# Shaping a helical minibinder against mannitol-specific enzyme IIA

A histidine on a loop, with isoleucine and leucine side chains nearby, marks the binding site on the mannitol-specific phosphotransferase enzyme IIA component of Enterococcus. The starting design, a 73-residue minibinder, laid two helices and their connecting loop across this surface.

Target sequence: MFDFSDIFILLNQSFSDAQTAIEVVGQKLVQAGKIAPEYIPSMQARQQQLSVHIGNYIAIPHGENGSQQWIKEAGMAFVQVPDGVNFGSERHPKLATVLFFVYLTDQKLAGLQEIAFLGTDLTQVMALSDAKTPTEVLTILTETTF

Starting binder sequence: SDLEEEEREVRQIKQAIERLVDELEENFDLTEEEQAEFDKLKEEMEERFDLIMSRLRNKRLETFQGRVAAARQ

Structure prediction before any mutation:
Amino acid sequence: MFDFSDIFILLNQSFSDAQTAIEVVGQKLVQAGKIAPEYIPSMQARQQQLSVHIGNYIAIPHGENGSQQWIKEAGMAFVQVPDGVNFGSERHPKLATVLFFVYLTDQKLAGLQEIAFLGTDLTQVMALSDAKTPTEVLTILTETTF
Amino acid sequence: SDLEEEEREVRQIKQAIERLVDELEENFDLTEEEQAEFDKLKEEMEERFDLIMSRLRNKRLETFQGRVAAARQ
């Protein structure tokens, strides 16, 4: 089982659009020593190239190929956006209430597996969107629903 | 139906995650041993998605069979 104990958690965020969400959260990750500032535009460009929305109100912002040079401390961040933020287009909106920022360099896939399978269960995504504490988030992320 | 929609969403999630995994794999400087472990995890993901899809298809079949049985009564 993947250990989410070191996951960076931001609850109850609100953003006007995906590019702003990436900028604001990215700056917090810079301030926390997780990434260099150059990782932010790489994530923004990756979203522009092909949306990082995976379905069921989940998006997974991450950098372009070759951006690992700007990762200082590998990990993931969970960001809750209860009112949603559009990671699609105006014509084809793709709202996300759960963002998993990924800044990995040489990691196992176990965390991504958990996100993927959690994402197949909309009830779990709704629970994450409604969570009120980091402990509630961690409980949901560490539960197995196979 | 609701089950057909659920299958489409699971398939879309699978495709999106597979793309993400491929992108991350390209970013990782994996040793041969780490690459083999990465490949095993990708196989495990595929198997778990296949199980989810199989359960959804079986649930659709059971629902259909139940509707036919009820209609014949």

All structures, and all gains or losses in binding, were computed rather than measured. Each variant was made from the current lead, the best design up to that point, and compared with it.

## The connecting loop and the histidine patch

The first variant combined N27S and F38V. Binder N27, at the end of helix 1, lay against target N65 and hydrogen-bonded to G66 and Q68, while binder F38 in helix 2 rested on target L109. Once both replacements were introduced, the predicted interaction strengthened. S27 hydrogen-bonded to target Q68 through its side chain, and V38 only grazed target Q107. A short hydroxyl side chain may suit this polar edge, although neither replacement was tested alone. Both were carried forward.

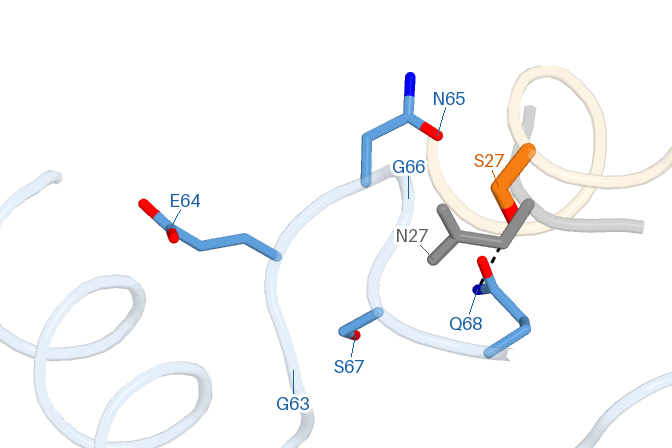
N27S is shown near target N65, G66 and Q68, with the old side chain gray, the new one orange and target residues blue. Here and below, any dashes link polar atoms that lie close in one sampled model; the text follows the consensus of the predictions, so the two can differ.

F28I altered a binder loop residue whose ring touched target Q68 and the stretch from L104 to Q107. For this variant, predicted affinity fell relative to the current lead. Isoleucine reached only target T105 and D106, suggesting that a short, branched side chain could not span the surface. F28 was retained.

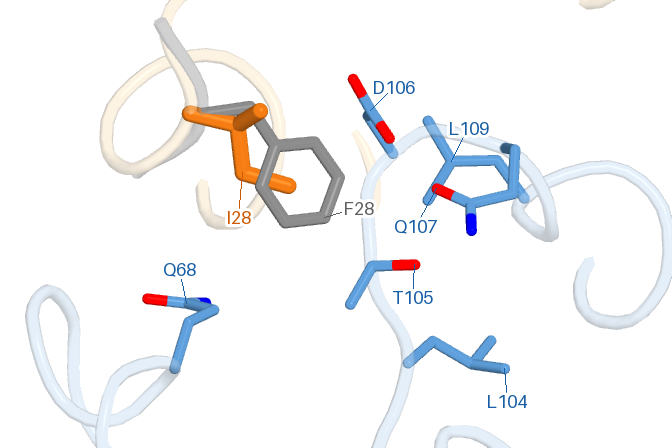
F28I is shown with target Q68, L104 to Q107 and L109.

L20I changed the helix 1 residue seated against target I60, L112 and the site's histidine, H62. In the model, this variant bound more tightly. I20 kept the same partners, while binder I13 gained target G55 and binder I17 shifted from target I54 to L112. Moving the branch closer to the backbone may have improved how the helix sat on this hydrophobic patch. The variant became the current lead.

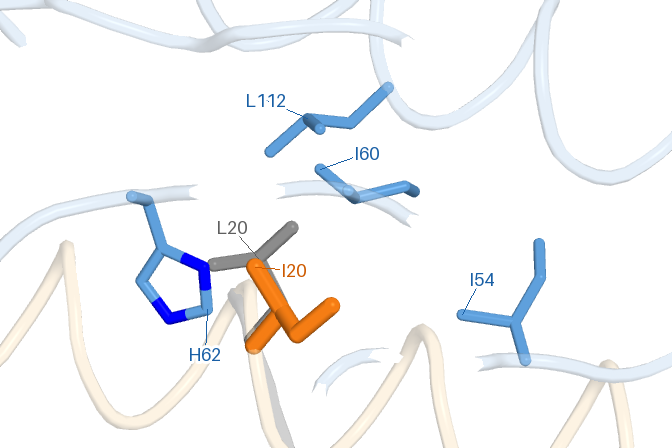
L20I is shown among target I54, I60, H62 and L112.

I17E, R19I, F28Y and L41N came together. Binder I17 had touched target L112 and A116, R19 target L50, F28 the target's L104 to Q107 stretch, and L41 target L109, A110 and Q113. Adding this set was expected to make binding much weaker. E17 hydrogen-bonded to target Q113 and Y28 to the backbone of target L104, but I19 and N41 scarcely reached the target. The new bonds probably could not repay the cost of putting polar groups at hydrophobic positions 17 and 41. The set was dropped.

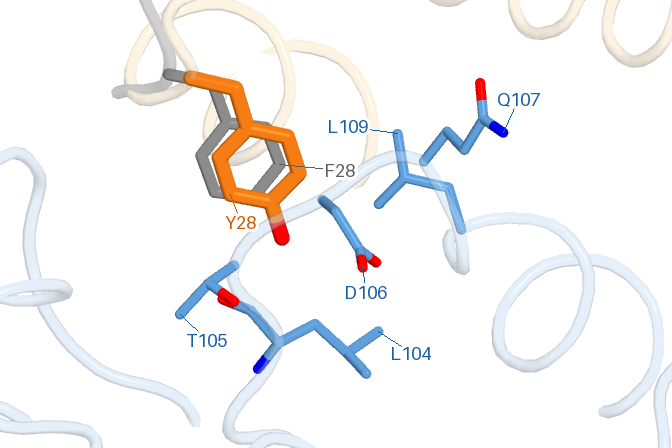
F28Y is shown beside target L104 to Q107 and L109.

## The rim of the interface

Q12E and E26S affected helix 1 residues that only brushed target I54 and N65, respectively. With both in place, the modelled interaction persisted essentially unaltered. The new side chains made the same faint contacts, as might be expected at peripheral positions, and the current lead stood.

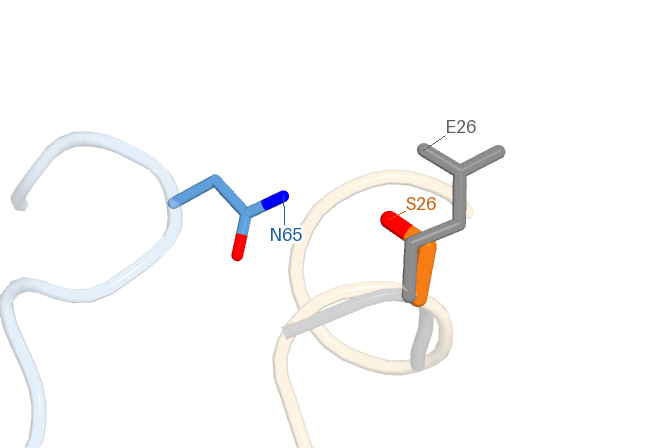
E26S is shown next to target N65.

R19Q and E34R replaced binder residues that leaned on target L50 and Q107, respectively. Computed affinity for this variant fell. R34 formed a salt bridge with target D106, but Q19 lost target L50, and binder E37 lost its hydrogen bond to target Q107. These losses may have outweighed the new charge pair, and neither replacement was kept.

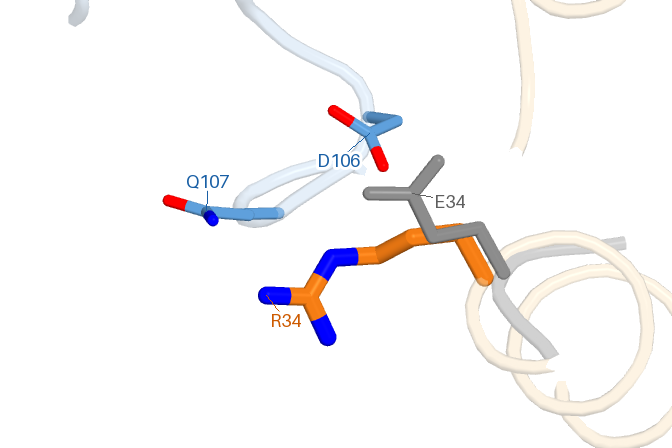
E34R is shown with target D106 and Q107.

E9S was paired with L41Y. Binder E9 had hydrogen-bonded to the backbone of target N56, and L41 had nestled against target L109, A110 and Q113. The variant was predicted to bind more loosely. S9 still bonded to target N56, whereas Y41 lay against target K108 and A110, leaving L109 and Q113. The ring may have been too large for the leucine's niche, although its effect was not isolated. The pair was set aside.

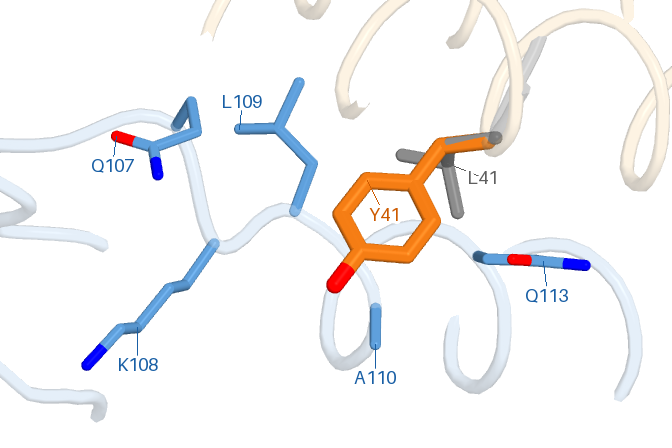
L41Y is shown near target K108, L109, A110 and Q113.

L30V shortened a binder loop residue in glancing contact with target Q107. The replacement was expected to make binding weaker. V30 touched Q107 just as lightly, so its own contacts did not explain the result. Nearby, binder S27 lost a backbone hydrogen bond to target Q68, which may reflect a change in loop shape. L30 stayed.

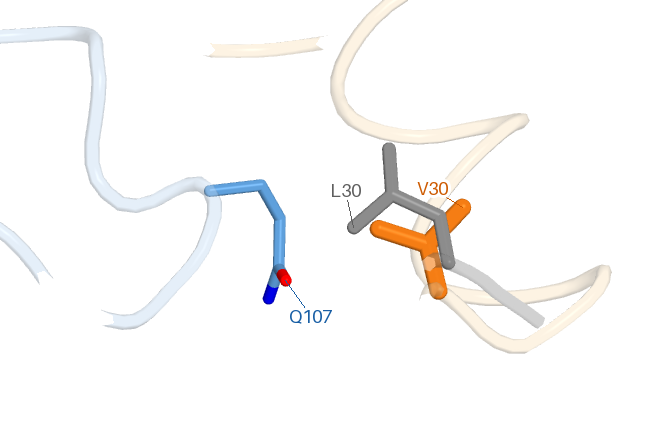
L30V is shown beside target Q107.

## The hydrophobic faces of the helices

I20T and V38Y changed the binder residue on target I60, H62 and L112 and another beside target Q107. Once they were introduced, the predicted interaction weakened sharply. T20 kept the same neighbours and Y38 added target L109, but binder E37 lost its hold on target Q107. Threonine branches as isoleucine does but is smaller and polar, so it may have suited the patch poorly; the bulky tyrosine could also have contributed. Neither was adopted.

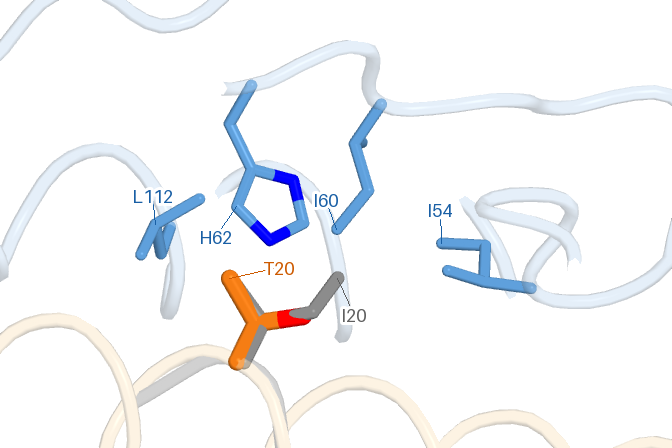
I20T is shown among target I54, I60, H62 and L112.

The next variant carried A16V, V21P, F28Y and L41V. Binder A16 had rested on target I54, V21 had skimmed target L109 and L112, F28 had covered target L104 to Q107, and L41 had met target L109, A110 and Q113. Predicted affinity fell steeply. The complex could not be modelled reliably, so no new contacts could be assigned. Proline, which cannot donate a backbone hydrogen bond, plausibly disrupted helix 1, though the other replacements may have shared the blame. The variant was discarded.

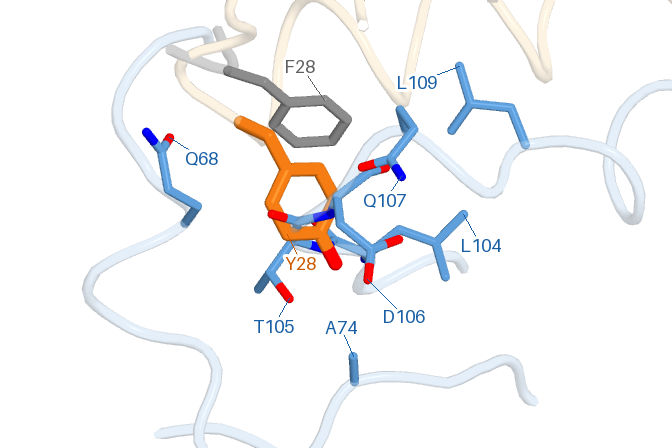
F28Y is shown near target Q68 and L104 to Q107, with the variant superimposed on the earlier design's pose.

F49L replaced a helix 2 ring that lay against target F117. The modelled variant bound more loosely. Leucine still reached F117, but neighbouring binder R48 lost its salt bridge to target E114. The pairing of aromatic rings may have helped position this part of the helix, and F49 was kept.

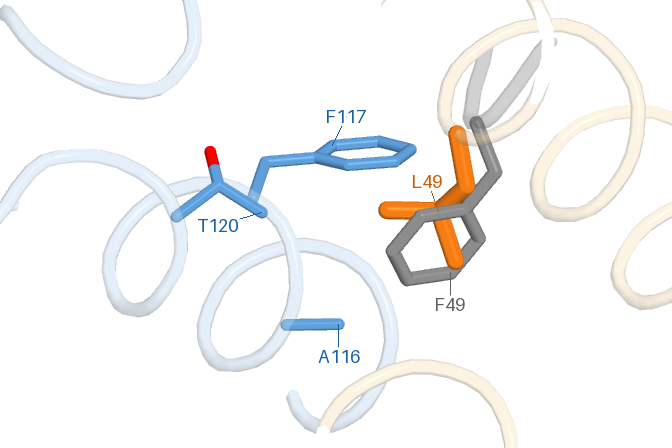
F49L is shown with target A116, F117 and T120.

## The loop and the outer ends of the site

D29N removed a charge from a binder loop residue with no lasting target contact. It was expected to make binding little different. N29 likewise stayed clear of the target, which probably explains the tolerance, and the current lead was unchanged.

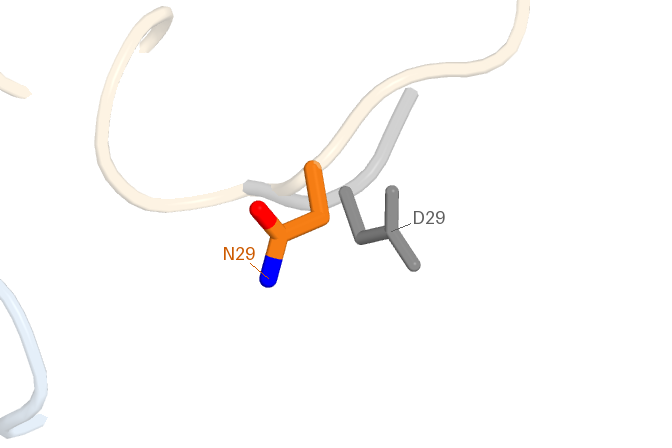
D29N is shown with no target residue close enough to be drawn.

V10A trimmed the helix 1 residue resting on target T120. Once it was introduced, the computed interaction weakened. Alanine still touched T120, but binder F49 lost contact with target F117. Valine's extra methyl groups probably filled this end of the interface more fully, and V10 remained.

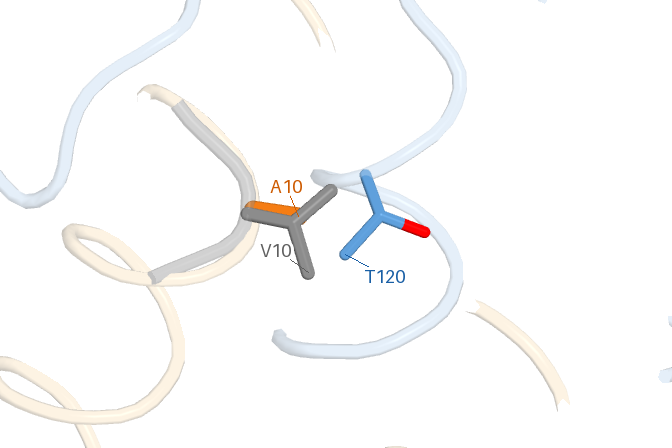
V10A is shown beside target T120.

E26S was then tried alone, at the binder position just within reach of target N65. Predicted affinity stayed about level. Serine made the same marginal contact, suggesting that the glutamate's charge contributed little. The replacement was not carried forward.

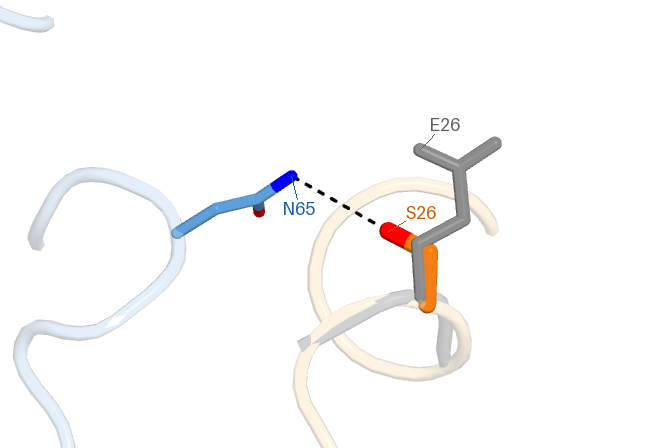
E26S is shown near target N65.

E26S next appeared with M45T, which changed a helix 2 residue lying across target Q113 and F117. This variant was predicted to bind much like the current lead. S26 again grazed target N65, while T45 kept the methionine's partners and hydrogen-bonded to target Q113. That bond may have offset the loss of contact between binder I52 and target F117. The current lead was retained.

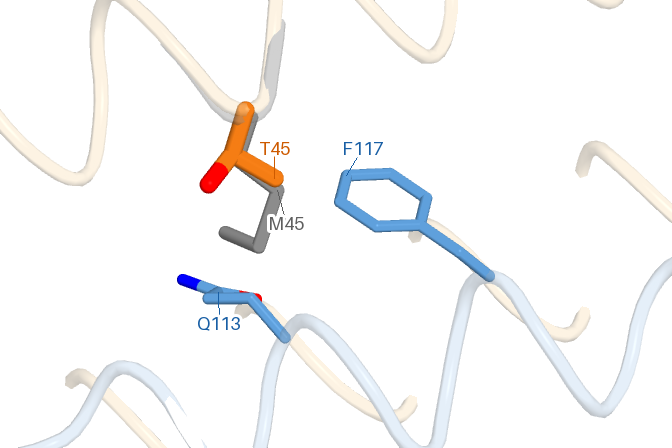
M45T is shown with target Q113 and F117.

R8A, E9A, V10A and E34Q were made together. Binder R8 had no regular partner, whereas E9, V10 and E34 met target N56, T120 and Q107, respectively. Adding the group was expected to make binding weaker. A8 remained free and A10 still touched target T120, but A9 lost the hydrogen bond to target N56, and Q34 let go of target Q107. V10A had been unfavorable alone and could account for some or all of the decline. The group was dropped.

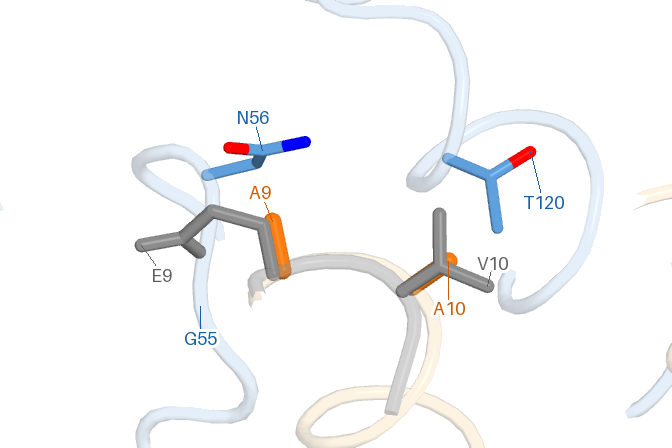
E9A and V10A are shown with target G55, N56 and T120.

Another variant joined V10A, F28M, E46K and E47R. Binder V10 had touched target T120 and F28 the target's L104 to Q107 stretch, while binder E46 and E47 lay outside the interface. With these replacements, the predicted interaction weakened. M28 reached target Q68 and L104 to D106, A10 hardly met target T120, and the reversed charges found no partners. V10A was again a plausible cause, leaving the effect of methionine unresolved. None was kept.

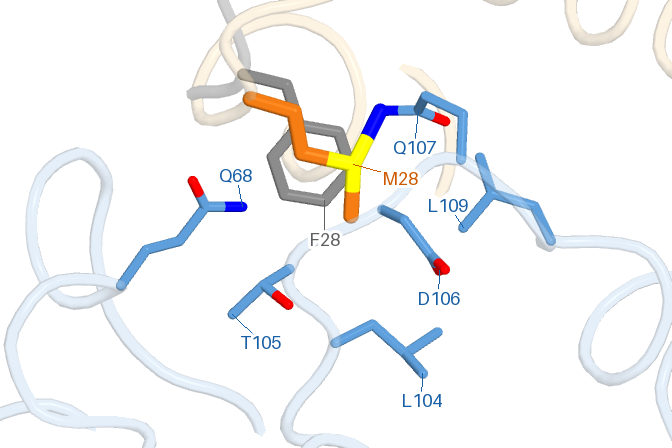
F28M is shown near target Q68, L104 to Q107 and L109.

F28M was also combined with L3V, E18F and I52L. Binder L3 and E18 had made no persistent target contact, F28 had covered target L104 to Q107, and I52 had bridged target F117 and T120. Computed affinity rose. M28 lay along target L104, T105 and D106, L52 kept only target T120, and V3 and F18 stayed off the interface. Binder V21 and L24 gained target L112 and L109, respectively, but those contacts had also appeared in poorer variants and did not explain the gain. No single replacement could be credited, and all four passed into the current lead.

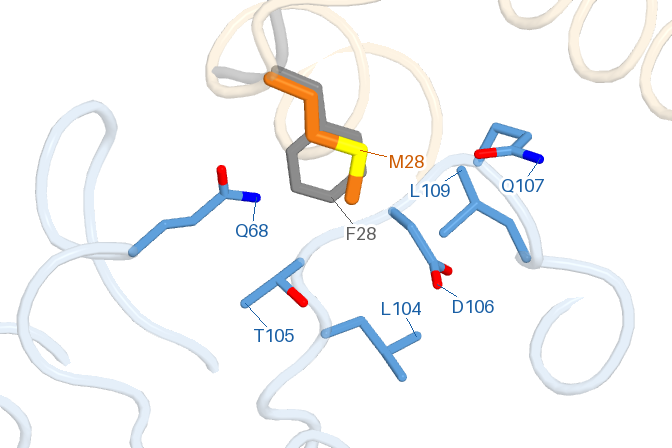
F28M is shown alongside target L104, T105, D106 and their neighbours.

R19Q, E34Y, E37D and L52Q were applied to that design. Binder R19 had touched target L50, E34 and E37 target Q107, and L52 target T120. The variant was predicted to bind more loosely. Y34 hydrogen-bonded to target Q107 and Q52 to target T120, but Q19 and D37 fell out of contact. The shorter side chains at 19 and 37 probably lacked the necessary reach, and the new bonds apparently did not compensate. The set was not adopted.

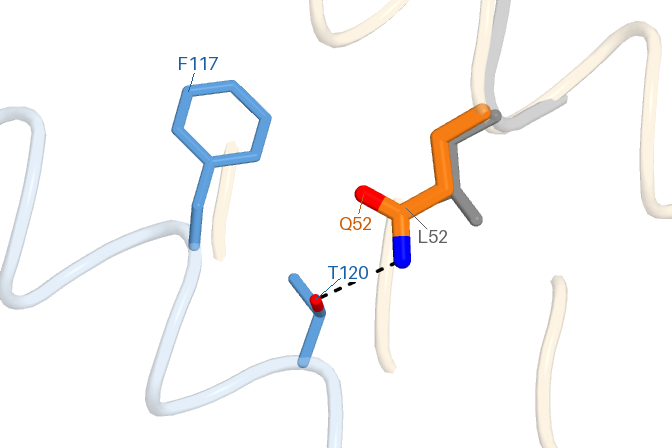
L52Q is shown with target F117 and T120.

## The interface as a whole

The best design carried L3V, E18F, L20I, N27S, F28M, F38V and I52L. It was predicted to bind far better than the starting design, and its interface was modelled with confidence.

Final binder sequence: SDVEEEEREVRQIKQAIFRIVDELEESMDLTEEEQAEVDKLKEEMEERFDLLMSRLRNKRLETFQGRVAAARQ

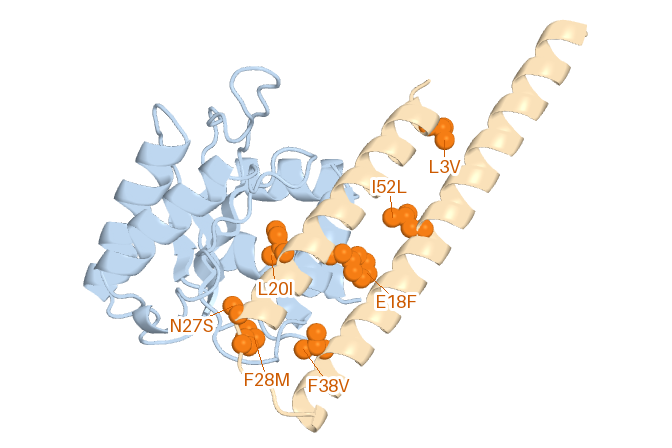
The final complex is shown with the target pale blue, the binder pale orange and the side chains that differ from the start as orange spheres.

The predictions favored a continuous hydrophobic face on binder helix 1, with V10 on target T120, I13 and A16 on target I54, I17 on target L112 and A116, and I20 against target I60, H62 and L112. Isoleucine at 20 was the only replacement to improve predicted binding on its own. In the binder loop, position 28 appeared to need the reach of phenylalanine or methionine to meet target L104, and leucine was preferred to valine at 30. On helix 2, the favored designs kept L41 against target L109, A110 and Q113, and an aromatic F49 against target F117.

Around this core, the best model placed binder E9 at target N56, R19 at target L50, E23 at target R46 and H62, S27 at target Q68, E37 at target Q107 and R48 at target E114, though none of these was tested alone. Binder positions 12, 26, 29 and 45 tolerated the replacements tried. The predictions argued against smaller or shorter side chains at 10, 28, 30 and 49. Less directly, from combined replacements, they argued against polar residues at 17, 20 and 41, the loss of R19, and proline within helix 1. New hydrogen bonds and salt bridges did not reliably improve predicted binding when existing contacts were given up along with them.